The target is the AraC effector-binding domain-containing protein from Bowmanella.

Target sequence: MNIVTQSEILLIGIEVNAPWQALSSQIPDAWQHLYHQLDHLDPSGDPILVEASLSCQQGIYRQLVSCQVTSSIPVPEGLTAIRIPPASYLHHTHEGQVSQIIETFGDMLQWAAEEHIPISDLKLDFGYTQTKDEQSHELLIALQPPPQWQRC

Starting minibinder sequence: MSKAIRRLILRLLRLALTFLDAIEEELDRRAGDDGDATAAELKSSVAALKAKFMAYYLRYVEDDDDDDDDDQ

Predicted complex (target, then binder):
């Protein structure tokens, strides 16, 4: 567990708004749709894939399955672009199955509570690959006060 | 574990998560509107517990995927 500072993060992807129980089916579907569009978003062939948990209100999670981009581009129809300003995050490297990431976020939240570190609802998960051969995920939870992300 | 007990546990976890959601929303309100530092710290503990209950729930749903037409 450590604190890191991140510069501006630009994400383009597919927004999913659902109760947490529905995320297990809707998130994989959103990834498959994003994968079909990656050549347009990141022609390098080595995209940085990010799942963002942007907010949770009344049990509805706003998620974004996305590709990180290095500059503002016109937002393709049907996709959502998010800008996250520079901010500080609680960081931890997850080594294990993707299905265990929610438990690792829970451990990070518990550690923050024990250390009296105020954290926000903004969470980022870096490390997805199209071939699902990733070895680890870098998990971030934004500190209070949270960066004011916005749709571009 | 029997299927009946597993389904009971899953229903109880869903109910508990609903209550934890409501508690977390109230703690957010107190931390923001009232500037209550204790509420802000307690919110992190509630969120951690929610994450652990969600992880447990999802593990049991995967083991019981042949009963997905049971609506409540």
């Amino acid at each position: 567990m450590n604190i890191v500072t991140q510069s501006e993060i630009l994400l383009i992807g597919i927004e999913v708004n659902a109760p947490w129980q529905a995320l297990s089916s809707q998130i994989p579907d959103a990834w498959q749709h994003l994968y079909h569009q990656l050549d347009h978003l990141d022609p390098s062939g080595d995209p940085i894939l990010v799942e963002a948990s942007l907010s949770c209100q009344q049990g509805i999670y706003r998620q974004l399955v996305s590709c990180q981009v290095t500059s503002s581009i016109p937002v393709p129809e049907g996709l959502t672009a998010i800008r996250i300003p520079p901010a500080s995050y609680l960081h931890h490297t997850h080594e294990g199955q993707v299905s265990q990431i929610i438990e690792t976020f829970g451990d990070m939240l518990q550690w923050a509570a024990e250390e009296h570190i105020p954290i926000s609802d903004l969470k980022l998960d870096f490390g997805y690959t199209q071939t699902k051969d990733e070895q680890s995920h870098e998990l971030l939870i934004a500190l209070q006060p949270p960066p004011q992300w916005q749709r571009c | 574990m029997s299927k009946a007990i597993r389904r009971l546990i899953l229903r109880l976890l869903r109910l508990a998560l609903t209550f934890l959601d409501a508690i977390e929303e109230e703690l957010d309100r107190r931390a923001g509107d009232d500037g209550d530092a204790t509420a802000a710290e307690l919110k992190s503990s509630v969120a951690a517990l929610k994450a652990k209950f969600m992880a447990y729930y999802l593990r049991y749903v995967e083991d019981d995927d042949d009963d997905d037409d049971d609506d409540q």

Every structure and every effect on binding described here was computed, and none was measured in an experiment.

## Candidate 1: S44T

Binder S44, in the second helix, rested against target A113. Relative to the starting design, S44T was predicted to strengthen the association with the target. The threonine kept that contact and also reached target A112 and I119. Its extra methyl group probably filled a little space among these nonpolar side chains. This candidate became the running best.

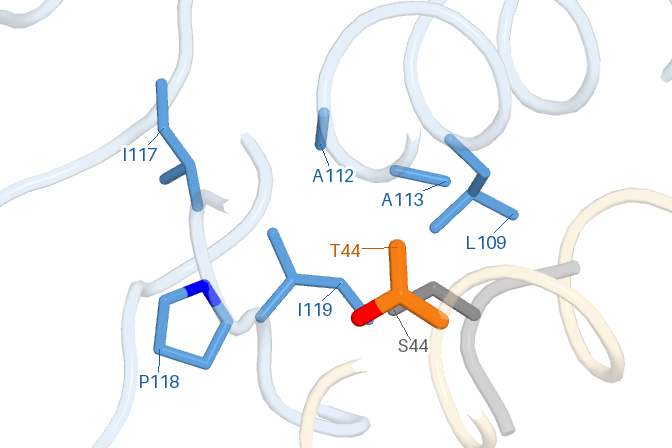
S44T beside target A112, A113 and I119, with the old side chain in gray, the new one in orange and target residues in blue. Only one of the repeated predictions is pictured each time, with dashes for its possible hydrogen bonds; the description keeps to bonds found in a majority of the models.

## Candidate 2: E24Q/A40G

Binder E24, in the first helix, lay near the like-charged target D121, while A40, in the second, grazed target P118. With E24Q/A40G included, the binder was expected to underperform the running best. Neither new residue held a lasting contact. Binder L58 gained target I102, but binder K43 lost its salt bridge to D121. That loss, or glycine's tendency to loosen a helix, may have outweighed any relief of repulsion, though the two effects were not tested apart. Both replacements were dropped.

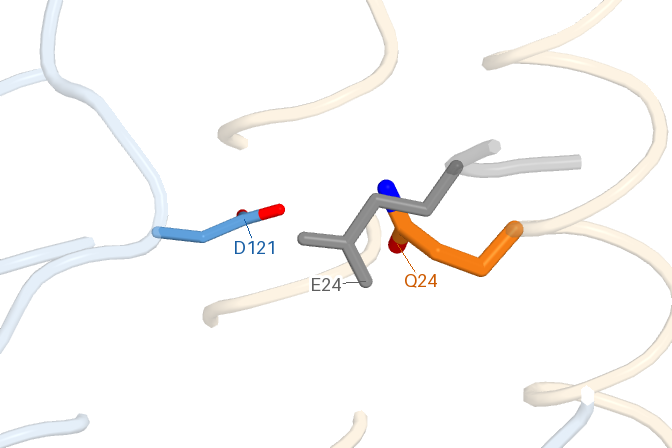
E24Q shown with target D121.

## Candidate 3: A48R

Binder A48, in the second helix, sat against L109 and Q110 on a target helix. Between A48R and the running best, the predicted advantage in binding went to the running best by a wide margin. The variant could not be placed reliably on the target, so it offered no contacts to interpret. A long, charged arginine probably did not fit where the helices approached so closely, and alanine stayed.

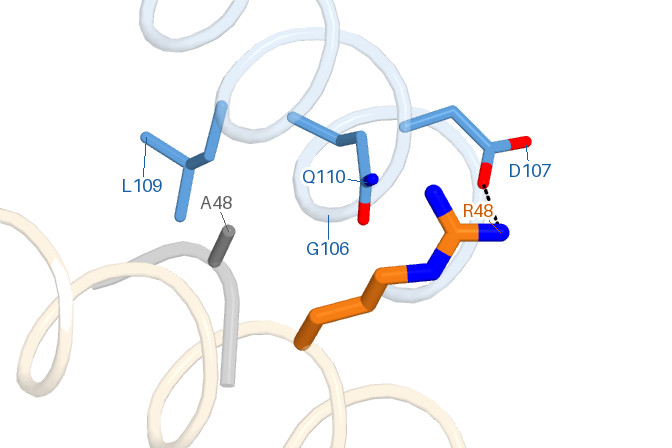
A48R shown with target G106, D107, L109 and Q110.

## Candidate 4: E24I

This replacement changed only binder E24, the acidic neighbor of target D121. When E24I was introduced, modelled binding held about steady. The isoleucine found no stable partner, and binder T44, A47 and M54 lost touch with target A112, L109 and Y61, respectively. The repulsion may have been minor, or its removal may have been offset by those losses. E24 was retained.

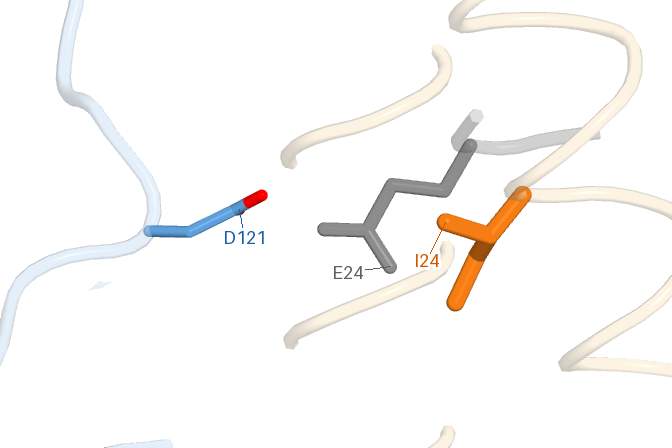
E24I shown with target D121.

## Candidate 5: Y57L

Binder Y57, late in the second helix, leaned on target W20. Given Y57L, the variant was expected to roughly equal the running best in binding the target. Leucine met the same tryptophan, suggesting that this contact needed a nonpolar surface more than an aromatic ring or a hydroxyl group. With nothing gained, the tyrosine stayed.

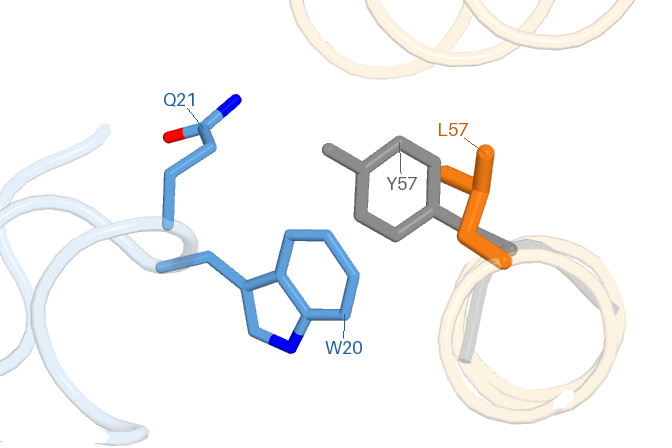
Y57L shown with target W20 and Q21.

## Candidate 6: K52L

Binder K52, in the second helix, formed a salt bridge with target D107. With K52L, the binder was predicted to grip the target less well. Leucine made no persistent contact, and a new one between binder L58 and target I102 did not compensate. The likely cost was the charge pair, which a nonpolar side chain cannot supply. Lysine was kept.

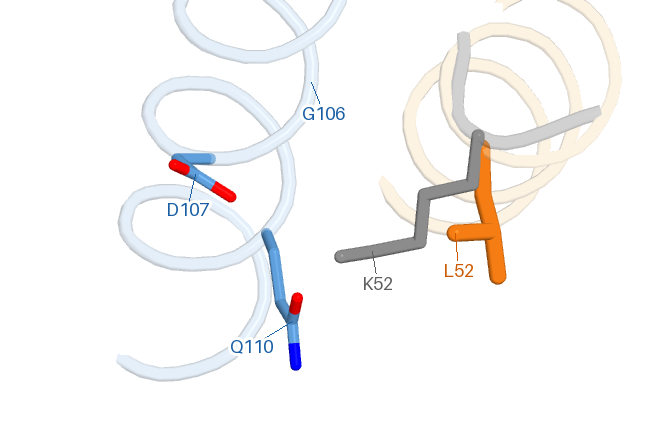
K52L shown with target G106, D107 and Q110.

## Candidate 7: A48G

Here the methyl group of binder A48, which touched target L109 and Q110, was removed. Relative to the running best, A48G strengthened the computed association. Glycine only brushed target G106, L109 and Q110, and binder T44 lost target A112, but binder S45 gained a backbone hydrogen bond with Q110.

Glycine usually costs a helix some stability, but here it may have let the two helices settle closer. That reading also fit the poor result with arginine. A48G joined S44T in the running best.

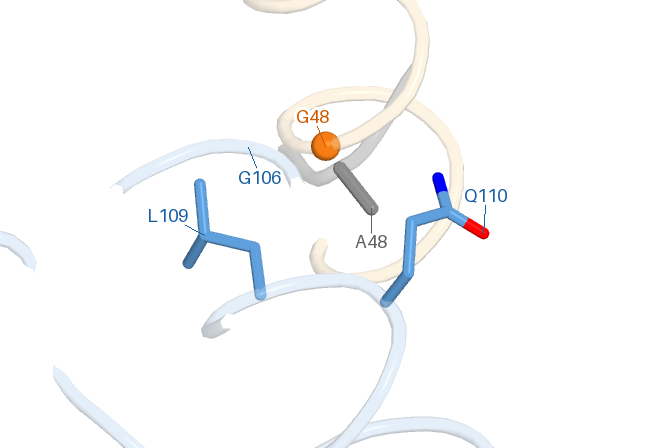
A48G shown with target G106, L109 and Q110.

## Candidate 8: T44W/L58A

In the running best, binder T44 nestled against target L109, A113 and I119, and binder L58, farther along the same helix, touched target W20. Carrying T44W/L58A, the binder was predicted to underperform the running best badly.

The tryptophan contacted target L109, I119, S120 and D121 and hydrogen-bonded to the I119 backbone, while A58 no longer reached W20. Binder K52 gained contacts with target D107 and Q110, including a hydrogen bond to the latter, but binder S45 lost its bond to Q110. Crowding at 44, lost packing at 58, or both could have outweighed the new contacts. Neither replacement was kept.

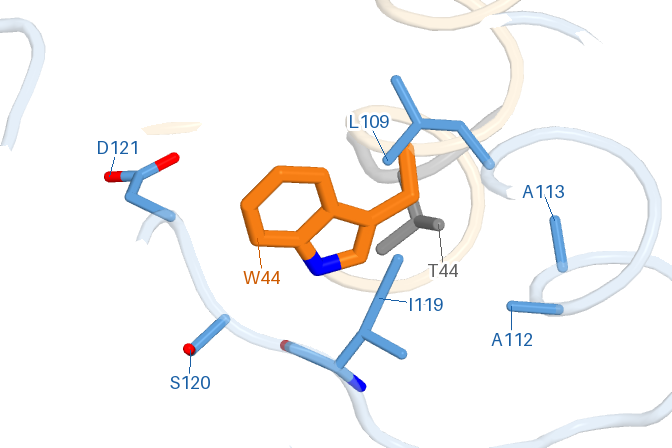
T44W shown with target L109, A112, A113, I119, S120 and D121.

## Candidate 9: L17V

Binder L17 reached from the first helix to target W20. In predicted binding, L17V against the running best was essentially a tie. Valine still touched W20. Elsewhere, binder D21 hydrogen-bonded to target Y61, binder E25 bonded to the backbone of target Q58, and binder T44 regained target A112, all without net benefit. A smaller aliphatic side chain seemed sufficient, but L17 remained.

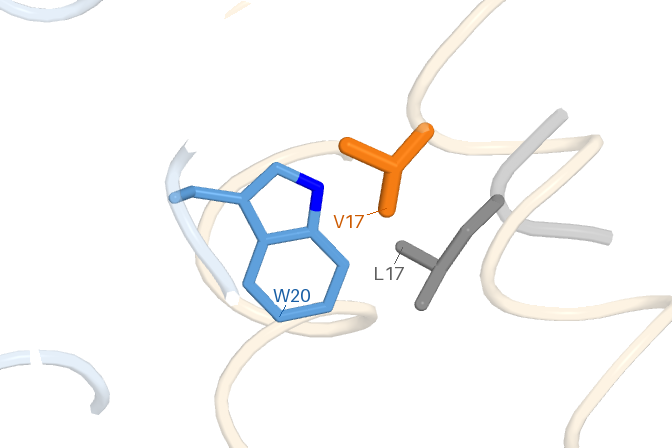
L17V shown with target W20.

## Candidate 10: L17W

The same binder leucine, lying against target W20, was next exchanged for a larger residue. When L17W was introduced, modelled binding became much looser. The new tryptophan still met W20, so the contacts did not explain the drop. Since leucine and valine both suited the position, excess bulk was a plausible cause. The replacement was discarded.

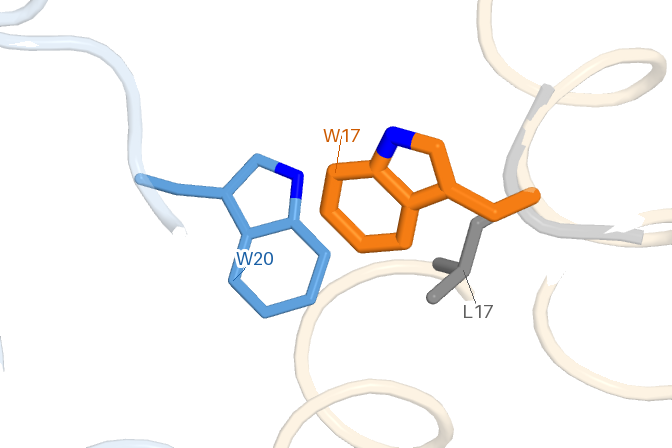
L17W shown with target W20.

## Candidate 11: L49E/M54W

In the second helix, binder L49 had only marginal contact with target Q110, whereas M54 lay against target W20 and I102. Given L49E/M54W, the variant was expected to fall far short of the running best in binding the target. No trustworthy arrangement of the complex emerged. Tryptophan may have overfilled the space used by the flexible methionine, or glutamate may have disturbed its surroundings, but neither was tested alone. Both were dropped.

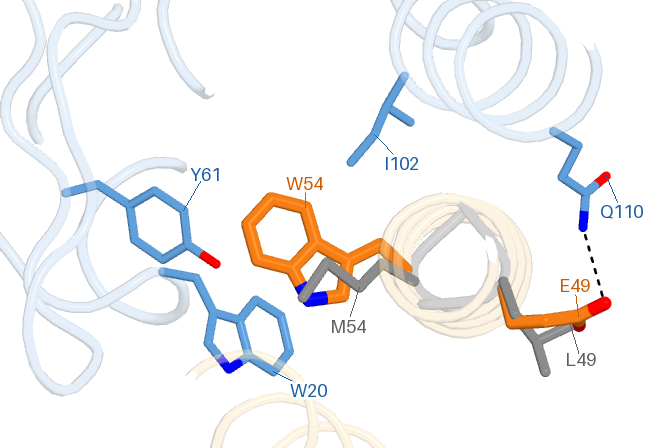
L49E/M54W shown with target W20, Y61, I102 and Q110.

## Candidate 12: T44R

Binder T44 still occupied the patch formed by target L109, A113 and I119. With T44R, the binder was predicted to grip the target far worse, and its position on the target became uncertain. A long, charged side chain was probably a poor match for this small nonpolar site. A size limit would also fit the gain with threonine and the loss with the tryptophan-bearing pair. T44 stayed.

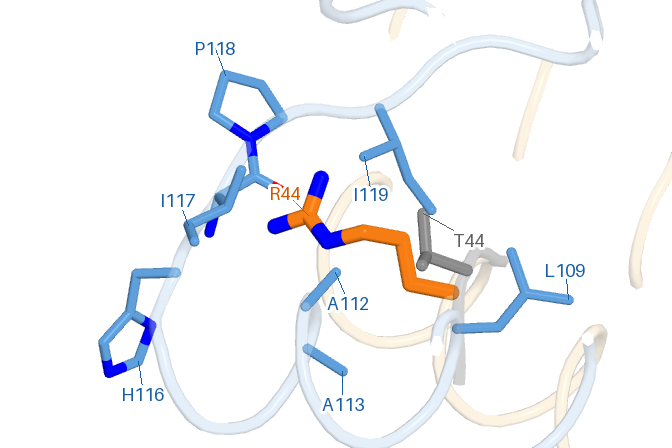
T44R shown with target L109, A112, A113, H116 and I119.

## Candidate 13: A51Y

Binder A51, midway along the second helix, only skimmed target I102 and G106. Relative to the running best, A51Y was predicted to strengthen the association. The tyrosine lay against target I102, F105, G106, L109 and K123, and binder K52 picked up contact with target E103.

The ring appeared to fill a largely nonpolar hollow that alanine had left empty. Light contact had thus meant spare room at 51, although it went with an apparently tight fit for glycine at 48. A51Y was carried forward with S44T and A48G.

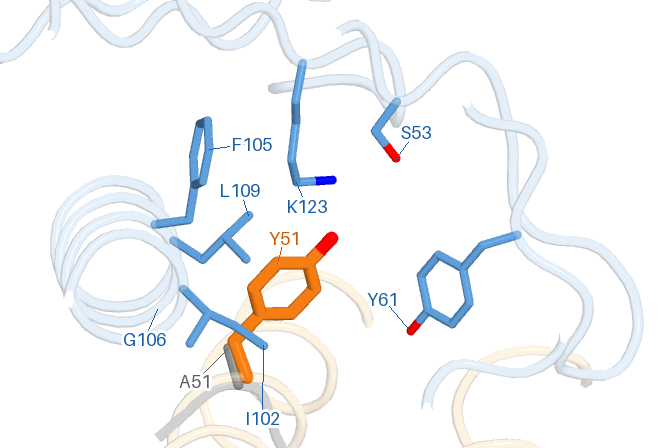
A51Y shown with target I102, F105, G106, L109 and K123.

## Candidate 14: L17V

Binder L17, still touching target W20, was again changed to valine, now in the design containing Y51. With L17V included, the binder was expected to track the running best closely. Valine preserved the W20 contact. Binder D21 bonded to target Y61, binder E25 met target Q57, and binder T44 traded target L109 for A112, while binder S45 lost its bond to target Q110. These shifts apparently mattered little overall, and leucine was again retained.

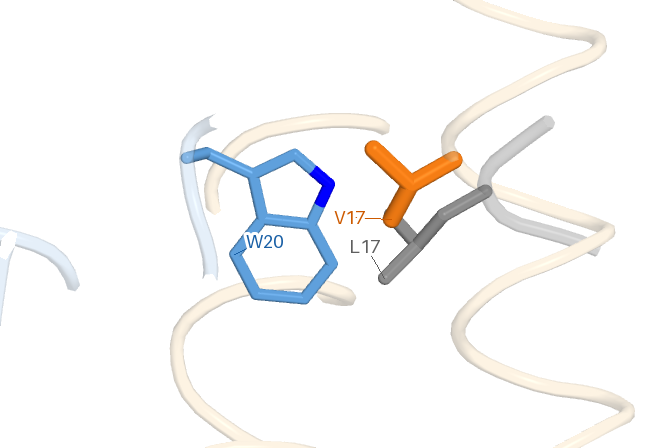
L17V beside target W20.

## Candidate 15: Y51F

Binder Y51 sat among target I102, F105, G106, L109 and K123. Comparing Y51F with the running best gave a near tie in computed binding. Phenylalanine touched the same residues. Because it differs from tyrosine only in lacking the hydroxyl group, the benefit at this position most likely came from the ring. Y51 was kept.

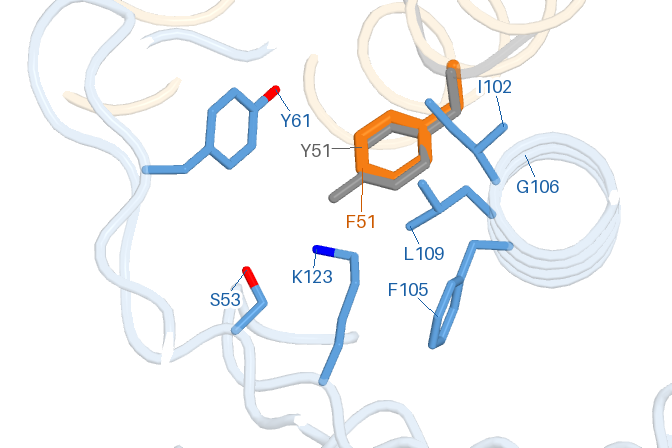
Y51F shown with target I102, F105, G106, L109 and K123.

## Candidate 16: E41R/A55Y

Binder E41, early in the second helix, touched and hydrogen-bonded to target H116, while binder A55 rested on target E103. When E41R/A55Y was introduced, predicted binding tightened.

Arginine maintained both interactions with H116, and it also lay against target A113 and hydrogen-bonded to its backbone. Tyrosine spread across target S99, Q100, I102 and E103, and neighboring binder Y56 gained a hydrogen bond to E103. Binder E24 was no longer near target D121, and binder K50 and M54 lost their interactions with target Y61. The longer reach at 41 and the broader surface at 55 could each have helped, but their shares were not separated. Both were carried forward.

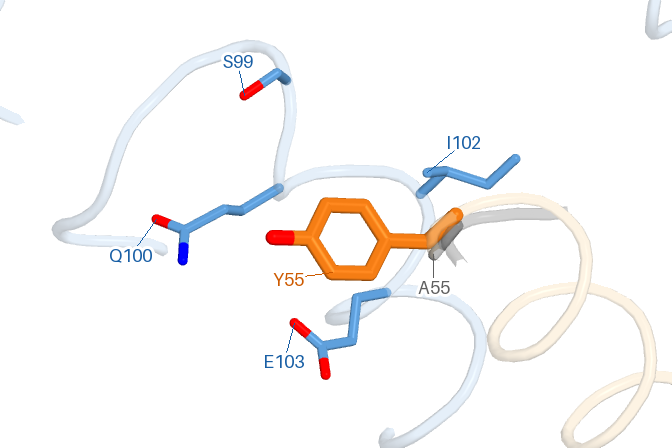
A55Y shown with target S99, Q100, I102 and E103.

## The resulting design

The best design overall was candidate 16, carrying E41R/S44T/A48G/A51Y/A55Y. It was predicted to bind far better than the starting design, with a confidently modelled interface.

Final sequence: MSKAIRRLILRLLRLALTFLDAIEEELDRRAGDDGDATAARLKTSVAGLKYKFMYYYLRYVEDDDDDDDDDQ

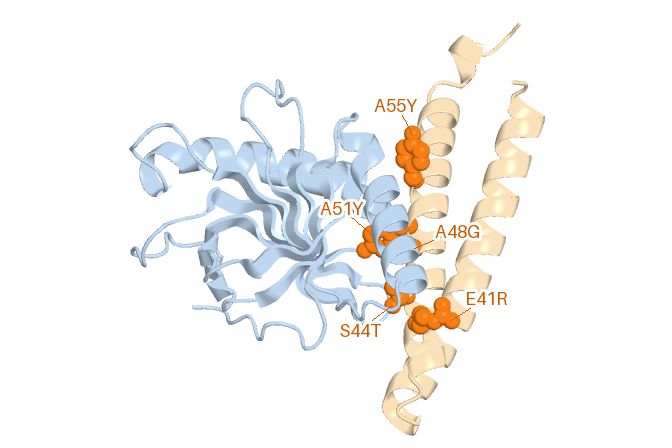
The whole final complex, with the target in pale blue, the binder in pale orange and side chains that differ from the start as orange spheres.

## What the target wants

The predictions favored a binder whose second helix lay along the target from S99 to I119, with side chains sized to each site. They favored compact threonine at binder position 44 against target L109, A113 and I119, glycine at 48 facing L109 and Q110, and an aromatic ring at 51, either tyrosine or phenylalanine, against I102, F105 and L109. Lysine at 52 supplied a useful positive charge opposite target D107. Arginine at 41, near target A113 and H116, and tyrosine at 55, over S99 to E103, were favored as a pair.

Target W20 was covered by binder L17, M54, Y57 and L58, whose nonpolar surfaces suited it. Valine served about as well at 17, as did leucine at 57.

The predictions argued against arginine at 44 or 48, tryptophan at 17, and leucine at 52. They also disfavored E24Q/A40G, T44W/L58A and L49E/M54W, though only as pairs. Added bulk was favored where the target appeared to have room for it, and new contacts alone did not guarantee tighter predicted binding.